# Mutating an antibody Fv against a barstar domain protein

The target is a protein containing a barstar (barnase inhibitor) domain. Its site is mostly helical, with a few loop residues, and mixes charged side chains with aromatic and aliphatic ones.

Target sequence: MASKQKLHLDGSEFSTLEGFYDHVSLRIIPGAEWGRNLDAFNDILRGGFGTPEEGFILCWDNHEISKRNLGYVETARQLRKRLERCHPSNTASVENYLAEALKNEGPTVFDWLVEIIQRHCPGGNEEADGIELILR

Starting Fv: VH: QVQLVQSGAEVKKPGSSVKVSCKASGGFFSIYGIHWVRQAPGQGLEYLGYIIALNGFTNYNEKFKGRVTITADKSTSTAYMELSSLRSEDTAVYYCARDNLPDDDSDFEYWGQGTMVTVSS VL: DVVMTQSPLSLPVTLGQPASISCRSSQSLLSPALINYLYWFQQRPGQSPRRLIYKASNRDSGVPDRFSGSGSGTDFTLKISRVEAEDVGVYYCMQTSTKTITFGQGTKLEIK

This is the structural model for those sequences.
């Protein structure tokens, strides 16, 4: 019986969302080209970019460092980037979220990534993808 | 990959309300905007409003202010649009569509299959 | 609200011939970042809208290269270089440059 493969993220090796994407390229899908966005990261968890189709164990080492580095400062930075490019119909909602992040309120980039992973874990909408998340 | 699956067709009487659901599957939900658009038979598309499920932020087309309520349930990845005080001119197919808060290249790329709401006496 | 005016509203085309659909907005859709918030959708009979073009000129993955979008500011064009039978449907432009999203009236493309 083959056990699920373990793949590792090291929270000490990136400090931004873009850095997280670089880290995924290096550690999770080496040699694959991908869209470097949240939808594409979600697709990696389904096995489309050379990851095991039956799922894998994702070990997020040093996750407390990621929680800090992908916290409210990085979240505000991401929302400011979005505000520059978002369609103006979205401006109010992006401004509202940015205001929350500047008050250290609401979810962070770390929370976005964990939520995406957890959808493919037991209890998630796509649990059949067989992902297990280990925060260490 | 991303799918938006809507609730089934409804027949309603004038003066009542309808609540249409839109469930996101194949992607994550909480940081996206879920927009609602309708199309009366033989007519064009008309915008209703949107919600960000993450914090419940909503924005409505002023034409429907006071009659439309958009809500979301993060635990089921489902958005809801409720239209009250229904009139015959509210007969339409109601669509949900998604945009992407962190990334704008997928804005309005994904649409639900539509929900026919018929308002007749 | 921003008024989006499409022309023509009815477009009968011979198979294999080009088609062109105009969309004009009552105000500029060009942002300070030089992005045009103009989208094109195709709606085949009985189906949901399908995005063809985003931000005026960017073709979606899976959309044939015979479709192209162009224009800036207030005047935009969707072109089909060679119309095929599967292109039958209604085409809409949509703007997202203001609080309330608005659509053009639609252009019904038919094979004559």
């Amino acid at each position: 019986m083959a056990s699920k493969q373990k793949l590792h993220l090291d929270g000490s090796e990136f400090s931004t969302l873009e850095g997280f994407y670089d880290h995924v390229s290096l550690r999770i899908i080496p040699g694959a080209e991908w869209g470097r966005n949240l939808d594409a990261f979600n697709d990696i968890l389904r096995g489309g970019f050379g990851t095991p189709e039956e799922g894998f164990i994702l070990c997020w080492d040093n996750h407390e460092i990621s929680k800090r580095n992908l916290g409210y400062v990085e979240t505000a930075r991401q929302l400011r980037k979005r505000l520059e490019r978002c369609h103006p119909s979205n401006t109010a909602s992006v401004e509202n979220y940015l205001a929350e992040a500047l008050k250290n309120e609401g979810p962070t980039v770390f929370d976005w990534l964990v939520e995406i992973i957890q959808r493919h874990c037991p209890g998630g909408n796509e649990e059949a993808d067989g992902i297990e998340l280990i925060l260490r | 990959q991303v799918q938006l699956v809507q609730s089934g067709a409804e027949v309603k009487k004038p003066g009542s309300s309808v609540k249409v659901s839109c469930k996101a599957s194949g992607g994550f939900f909480s940081i996206y905007g879920i927009h609602w658009v309708r199309q009366a038979p033989g007519q064009g598309l008309e915008y209703l409003g949107y919600i960000i499920a993450l914090n419940g932020f909503t924005n409505y087309n002023e034409k429907f202010k006071g009659r439309v309520t958009i809500t979301a349930d993060k635990s089921t990845s489902t958005a809801y649009m409720e239209l009250s005080s229904l009139r015959s001119e509210d007969t339409a197919v109601y669509y949900c569509a998604r945009d992407n808060l962190p990334d704008d290249d997928s804005d309005f790329e994904y649409w639900g299959q539509g929900t026919m709401v018929t308002v007749s006496s | 609200d921003v008024v989006m005016t499409q022309s023509p509203l009815s477009l009968p085309v011979t198979l294999g011939q080009p088609a062109s659909i105009s969309c004009r907005s009552s105000q500029s859709l060009l942002s300070p970042a030089l992005i045009n918030y103009l989208y094109w959708f195709q709606q085949r009979p009985g189906q949901s809208p399908r995005r063809l073009i985003y931000k005026a000129s960017n073709r979606d993955s899976g959309v044939p290269d015979r479709f192209s979008g162009s224009g800036s500011g207030t005047d935009f064009t969707l072109k089909i270089s060679r119309v095929e039978a599967e292109d039958v449907g209604v085409y809409y432009c949509m703007q997202t440059s203001t609080k309330t999203i608005t659509f053009g009236q639609g252009t019904k493309l038919e094979i004559k």

Every structure here is a prediction, and every change in binding is computed from those structures rather than measured. Numbering is sequential along each chain; binder residues are marked VH or VL, and unmarked residues belong to the target. Each step mutates the baseline, the best design so far, and is compared with it.

## VH D104S

What happens when serine replaces this CDR-H3 aspartate?

VH D104S sends computed binding sharply down. The aspartate lies against R85, where a negative charge suits a positive neighbour. The serine variant cannot be placed reliably on the target, so the loss of that pairing is only a possible cause.

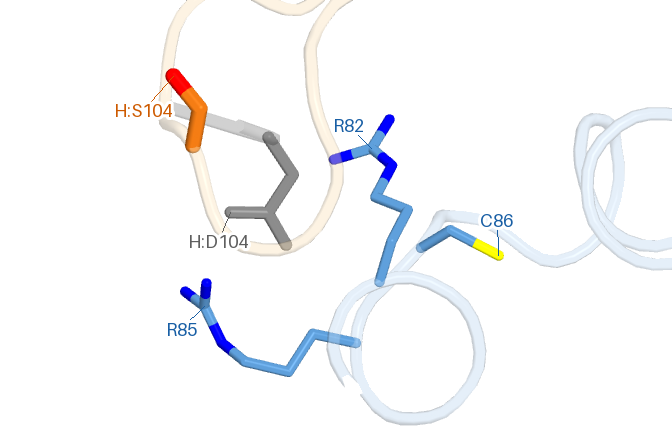
VH D104S laid onto the earlier pose, with the old side chain in gray, the new one in orange and target R82, R85 and C86 in blue. Only one of the repeated predictions is pictured each time, with dashes for its possible hydrogen bonds; only those that persist from model to model count as bonds in the text.

## VL T96I

How does isoleucine compare with threonine in CDR-L3?

VL T96I ranks far worse. The threonine rests against H87 while its backbone hydrogen-bonds to S89. Isoleucine trades the hydroxyl for extra hydrocarbon that might crowd this close approach, although its predicted structure is too uncertain to tell.

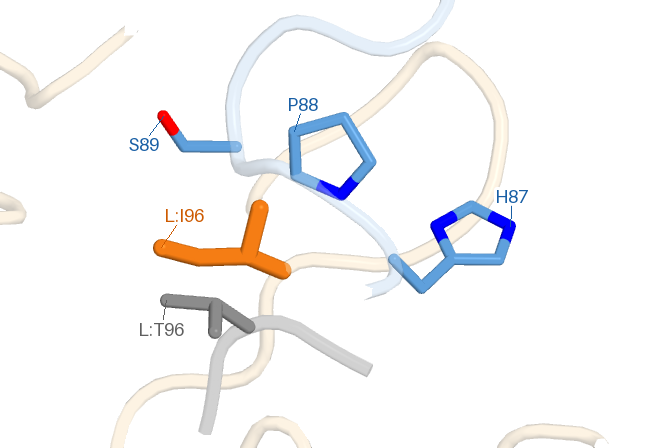
VL T96I beside target H87, P88 and S89.

## VH D104P

What does proline do at VH 104?

With VH D104P the modelled interaction gets weaker, though less severely than with serine. Again there is no dependable pose. Both mutations remove the acid beside R85, which suggests that its charge matters.

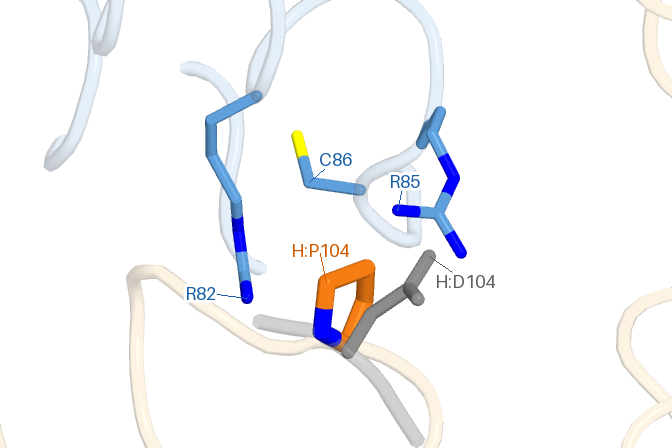
VH D104P near target R82, R85 and C86.

## VH P102F

What if a CDR-H3 proline becomes phenylalanine?

VH P102F is expected to be a much stronger binder and becomes the baseline. Proline touches only L38, whereas phenylalanine also reaches R82 and W112. Its broad ring probably fills space between them, offering a face that suits both arginine and tryptophan.

Among the surrounding changes, VH I31 moves from W112 to L38, the VH F28 backbone gains a hydrogen bond to D39, and VH L54 leaves P107.

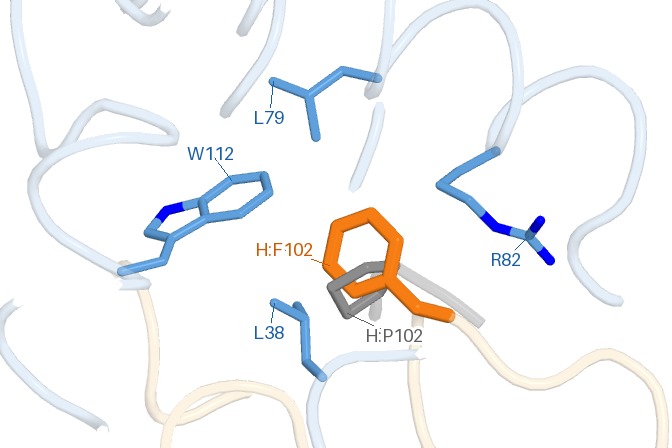
VH P102F among target L38, L79, R82 and W112.

## VH D107Y

How does tyrosine fare further along CDR-H3?

Computed binding goes down with VH D107Y. Tyrosine keeps the aspartate's contact with H87 and adds packing and a hydrogen bond at S89. However, VH D99 loses its hydrogen bond to H87, and VH D104 loses both its R85 contact and the salt bridge it makes to R82 in this baseline. These losses may outweigh the gains.

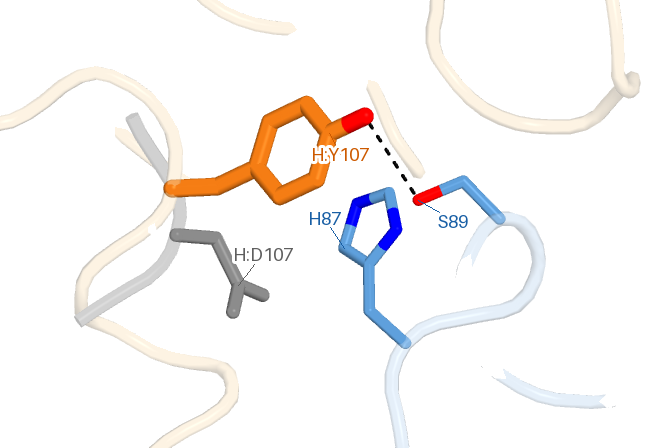
VH D107Y with target H87 and S89.

## VH L54V

What comes of shortening this CDR-H2 leucine?

The modelled interface improves with VH L54V, which joins VH P102F in the baseline. Leucine lies against Y97 and W112; valine keeps Y97 and meets P107 instead. Neighbouring VH N55 gains a hydrogen bond to E100, although VH F102 loses touch with L38. The smaller hydrophobic side chain may let the loop settle more comfortably.

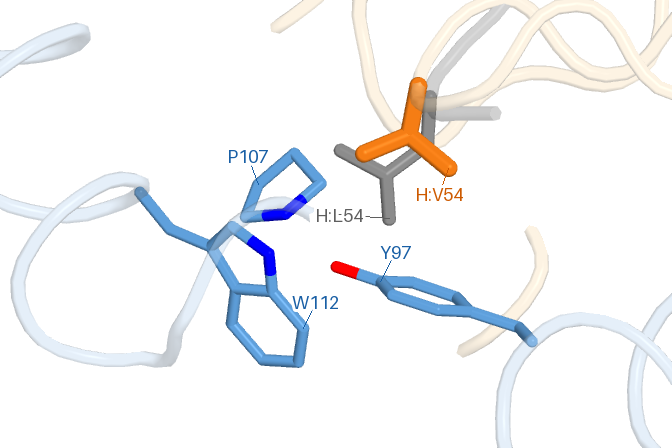
VH L54V with target Y97, P107 and W112.

## VH L101E

What if a CDR-H3 leucine gives way to an acid?

VH L101E makes the modelled interaction far weaker. The leucine's backbone hydrogen-bonds to R82. With glutamate the Fv adopts a different pose, placing the new side chain against F49 and near the similarly charged D43. The original arrangement may not accommodate a charge here.

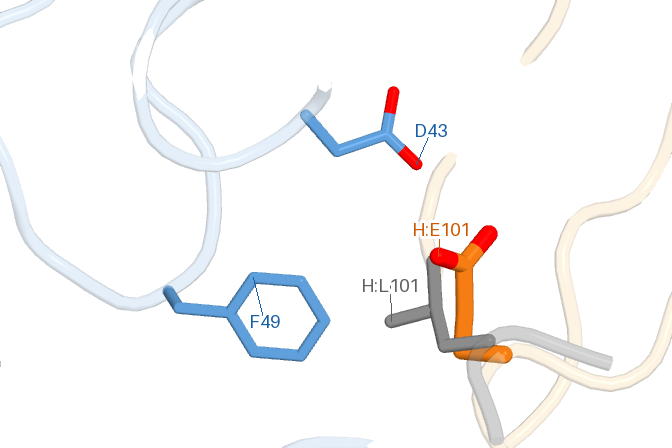
VH L101E near target D43 and F49, with the old binder laid onto the new pose.

## VH F102L

How does leucine compare with the ring at VH 102?

VH F102L ranks worse. Leucine retains W112 and picks up L38, but no longer contacts R82, and the salt bridge from VH D104 to R82 also disappears. The ring may help hold that arginine in position, which hydrophobicity alone would not do.

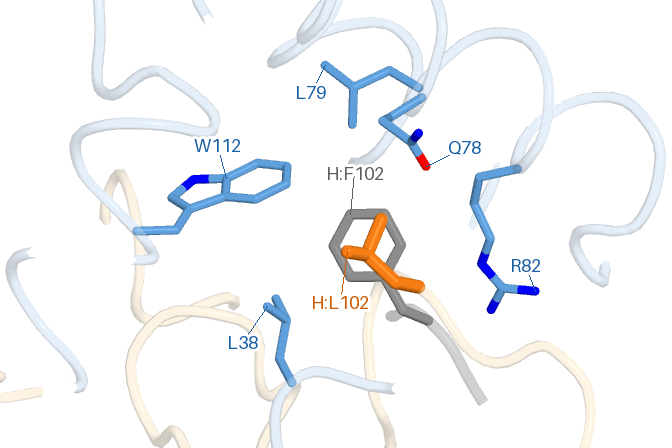
VH F102L among target L38, Q78, L79, R82 and W112.

## VH F102V

And what about valine there?

Computed binding falls steeply with VH F102V. Valine touches G35 in place of R82 and W112, and the pose shifts. In CDR-H1, VH F28 loses L38 and D39, and VH S30 loses its hydrogen bond to E115. Like proline, valine seems too short to span the space phenylalanine occupies.

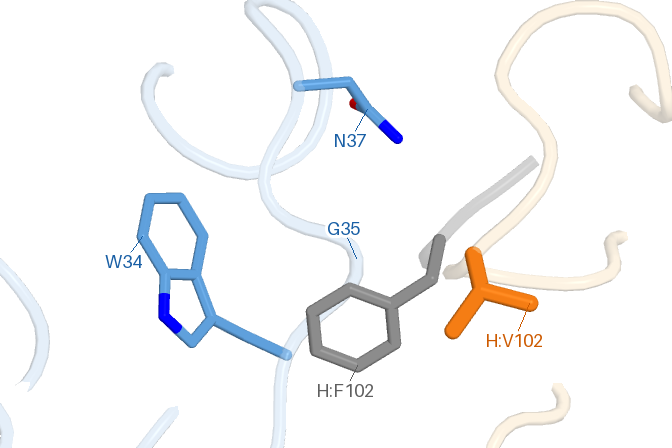
VH F102V near target W34, G35 and N37, with the old binder laid onto the new pose.

## VL Y37L

What follows when leucine replaces this CDR-L1 tyrosine?

The modelled interface deteriorates greatly with VL Y37L. Tyrosine covers H87 and P88, while leucine reaches only H87. VL I101 also loses contact with S89, though the VH G26 backbone gains a hydrogen bond to R46. A flat aromatic side chain probably fits the histidine and proline rings better.

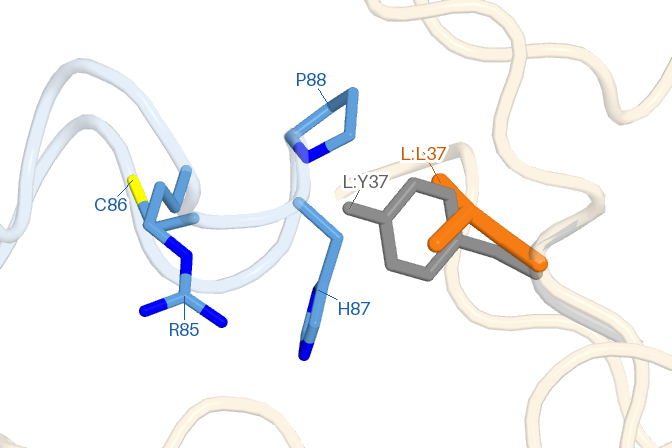
VL Y37L beside target R85, C86, H87 and P88.

## VH D99L

What does a nonpolar side chain do at the base of CDR-H3?

VH D99L is expected to be a weaker binder. Aspartate hydrogen-bonds to N90, which a leucine side chain cannot do. The Fv sits differently, with leucine only grazing D39, so the polar contact may help set its orientation.

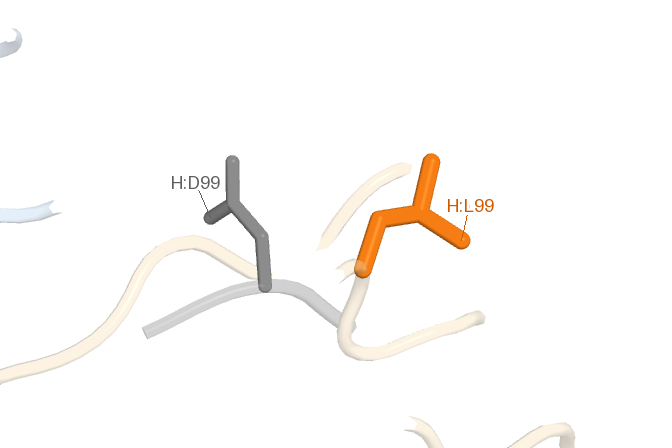
VH D99L, with the old binder laid onto the new pose.

## VH Y32Q

How does glutamine behave in place of this CDR-H1 tyrosine?

VH Y32Q lowers computed binding. Tyrosine both leans on D39 and hydrogen-bonds to it, whereas glutamine scarcely reaches it. VH D104 also loses its packing with R85, while VH L101 gains Y97. Glutamine can donate hydrogen bonds, but apparently lacks the reach and rigidity useful here.

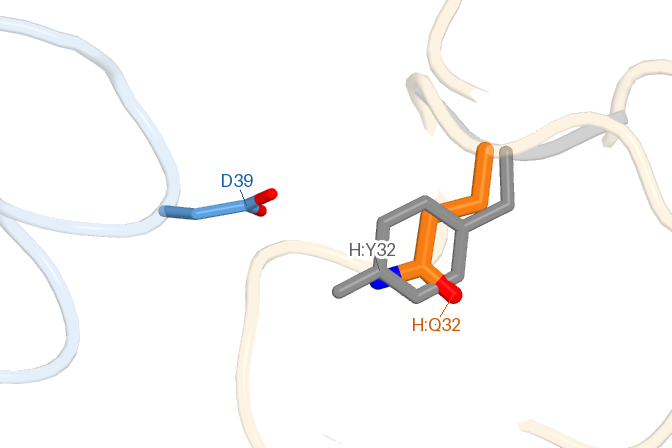
VH Y32Q with target D39.

## VH F57Y

What difference does an added hydroxyl make in CDR-H2?

VH F57Y ranks far worse. Both rings lie against A92, S93 and N96, so the contacts do not explain the result.

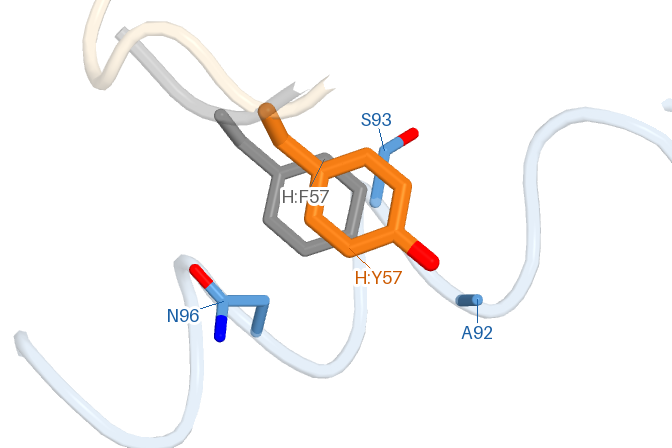
VH F57Y against target A92, S93 and N96.

## VL Y37I

How does isoleucine fare at VL 37?

The modelled interaction gets much weaker with VL Y37I. No trustworthy pose emerges to compare with tyrosine's hold on H87 and P88. Together with leucine, it suggests that a branched aliphatic side chain cannot stand in for this ring.

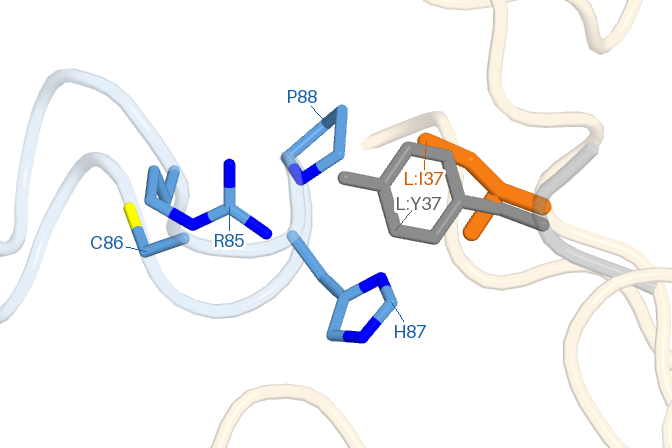
VL Y37I near target R85, C86, H87 and P88.

## VH F57S

What if VH 57 becomes small and polar?

VH F57S takes computed binding far down. Serine touches S93 and hydrogen-bonds to N96, but gives up the ring's packing with A92 and N96. Hydrogen bonds from VH N55 to N96 and between the VL T96 and S89 backbones also go. Gains elsewhere, including a salt bridge from VH D107 to R82, apparently do not compensate.

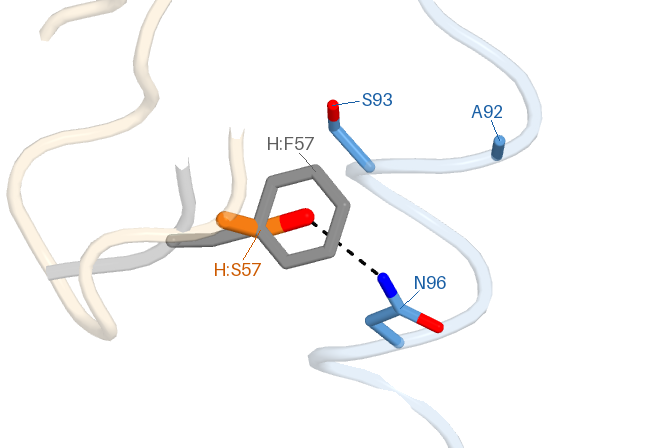
VH F57S beside target A92, S93 and N96.

## VL K55R

What happens when one basic residue replaces another in CDR-L2?

Computed binding goes up with VL K55R, and it enters the baseline. Lysine has no consistent target contact, but arginine hydrogen-bonds to the R85 backbone. VL Y37 also gains contact with C86, and the VL T98 backbone bonds to S89. These additions seem to outweigh any repulsion from nearby R82 and R85.

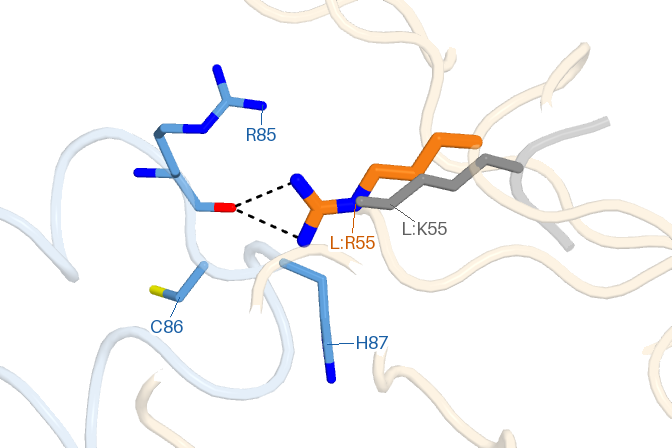
VL K55R with target R85, C86 and H87.

## VH F57R

What does arginine do at VH 57?

VH F57R is expected to be a far weaker binder. The ring's contacts with A92, S93 and N96 give way to a different pose, where arginine lies against R46 and G47 and hydrogen-bonds to the R46 backbone. Tyrosine, serine and arginine are all more polar than phenylalanine, hinting that this helical patch prefers a plain hydrophobic ring.

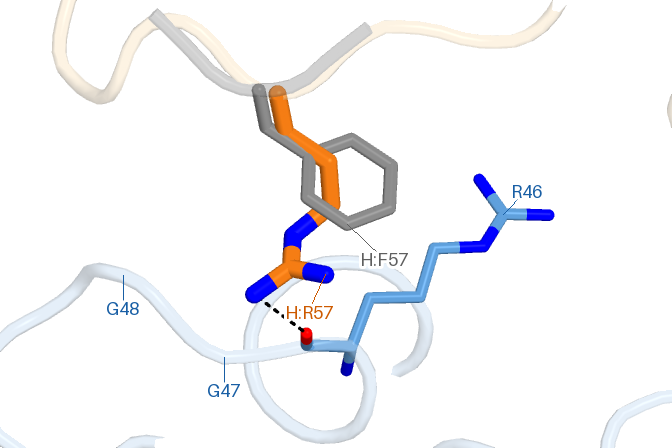
VH F57R near target R46, G47 and G48, with the old binder laid onto the new pose.

## The resulting design

The best design carries VH P102F, VH L54V and VL K55R. It ranks far better than the start, and its interface is predicted with confidence.

Final Fv: VH: QVQLVQSGAEVKKPGSSVKVSCKASGGFFSIYGIHWVRQAPGQGLEYLGYIIAVNGFTNYNEKFKGRVTITADKSTSTAYMELSSLRSEDTAVYYCARDNLFDDDSDFEYWGQGTMVTVSS VL: DVVMTQSPLSLPVTLGQPASISCRSSQSLLSPALINYLYWFQQRPGQSPRRLIYRASNRDSGVPDRFSGSGSGTDFTLKISRVEAEDVGVYYCMQTSTKTITFGQGTKLEIK

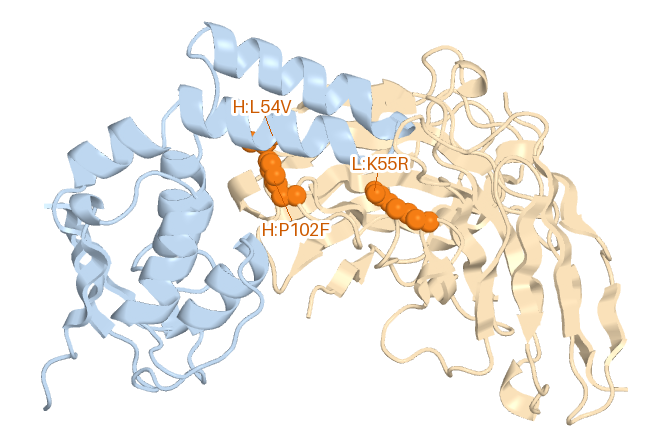
The whole final complex, with the target pale blue, the binder pale orange and side chains that differ from the start as orange spheres.

## What this target wants from a binder

The predictions favor aromatic side chains at the main packing positions: VH F102 against Q78, L79, R82 and W112; VH F57 on A92, S93 and N96; VL Y37 over C86, H87 and P88; and VH Y32 at D39. Beside Y97 and P107, they prefer compact valine to leucine at VH 54.

For polar contacts, they favor aspartate at VH 104 to pair with R82 and R85, aspartate at VH 99 to hydrogen-bond with H87 and N90, and arginine at VL 55 to reach the R85 backbone. Threonine at VL 96 suits the close approach to H87 and S89.

They argue against shrinking the aromatic residues, adding polarity at VH 57, or placing glutamate at VH 101 or tyrosine at VH 107. A mutation that gains local contacts can still weaken predicted binding, so the rest of the interface needs checking too.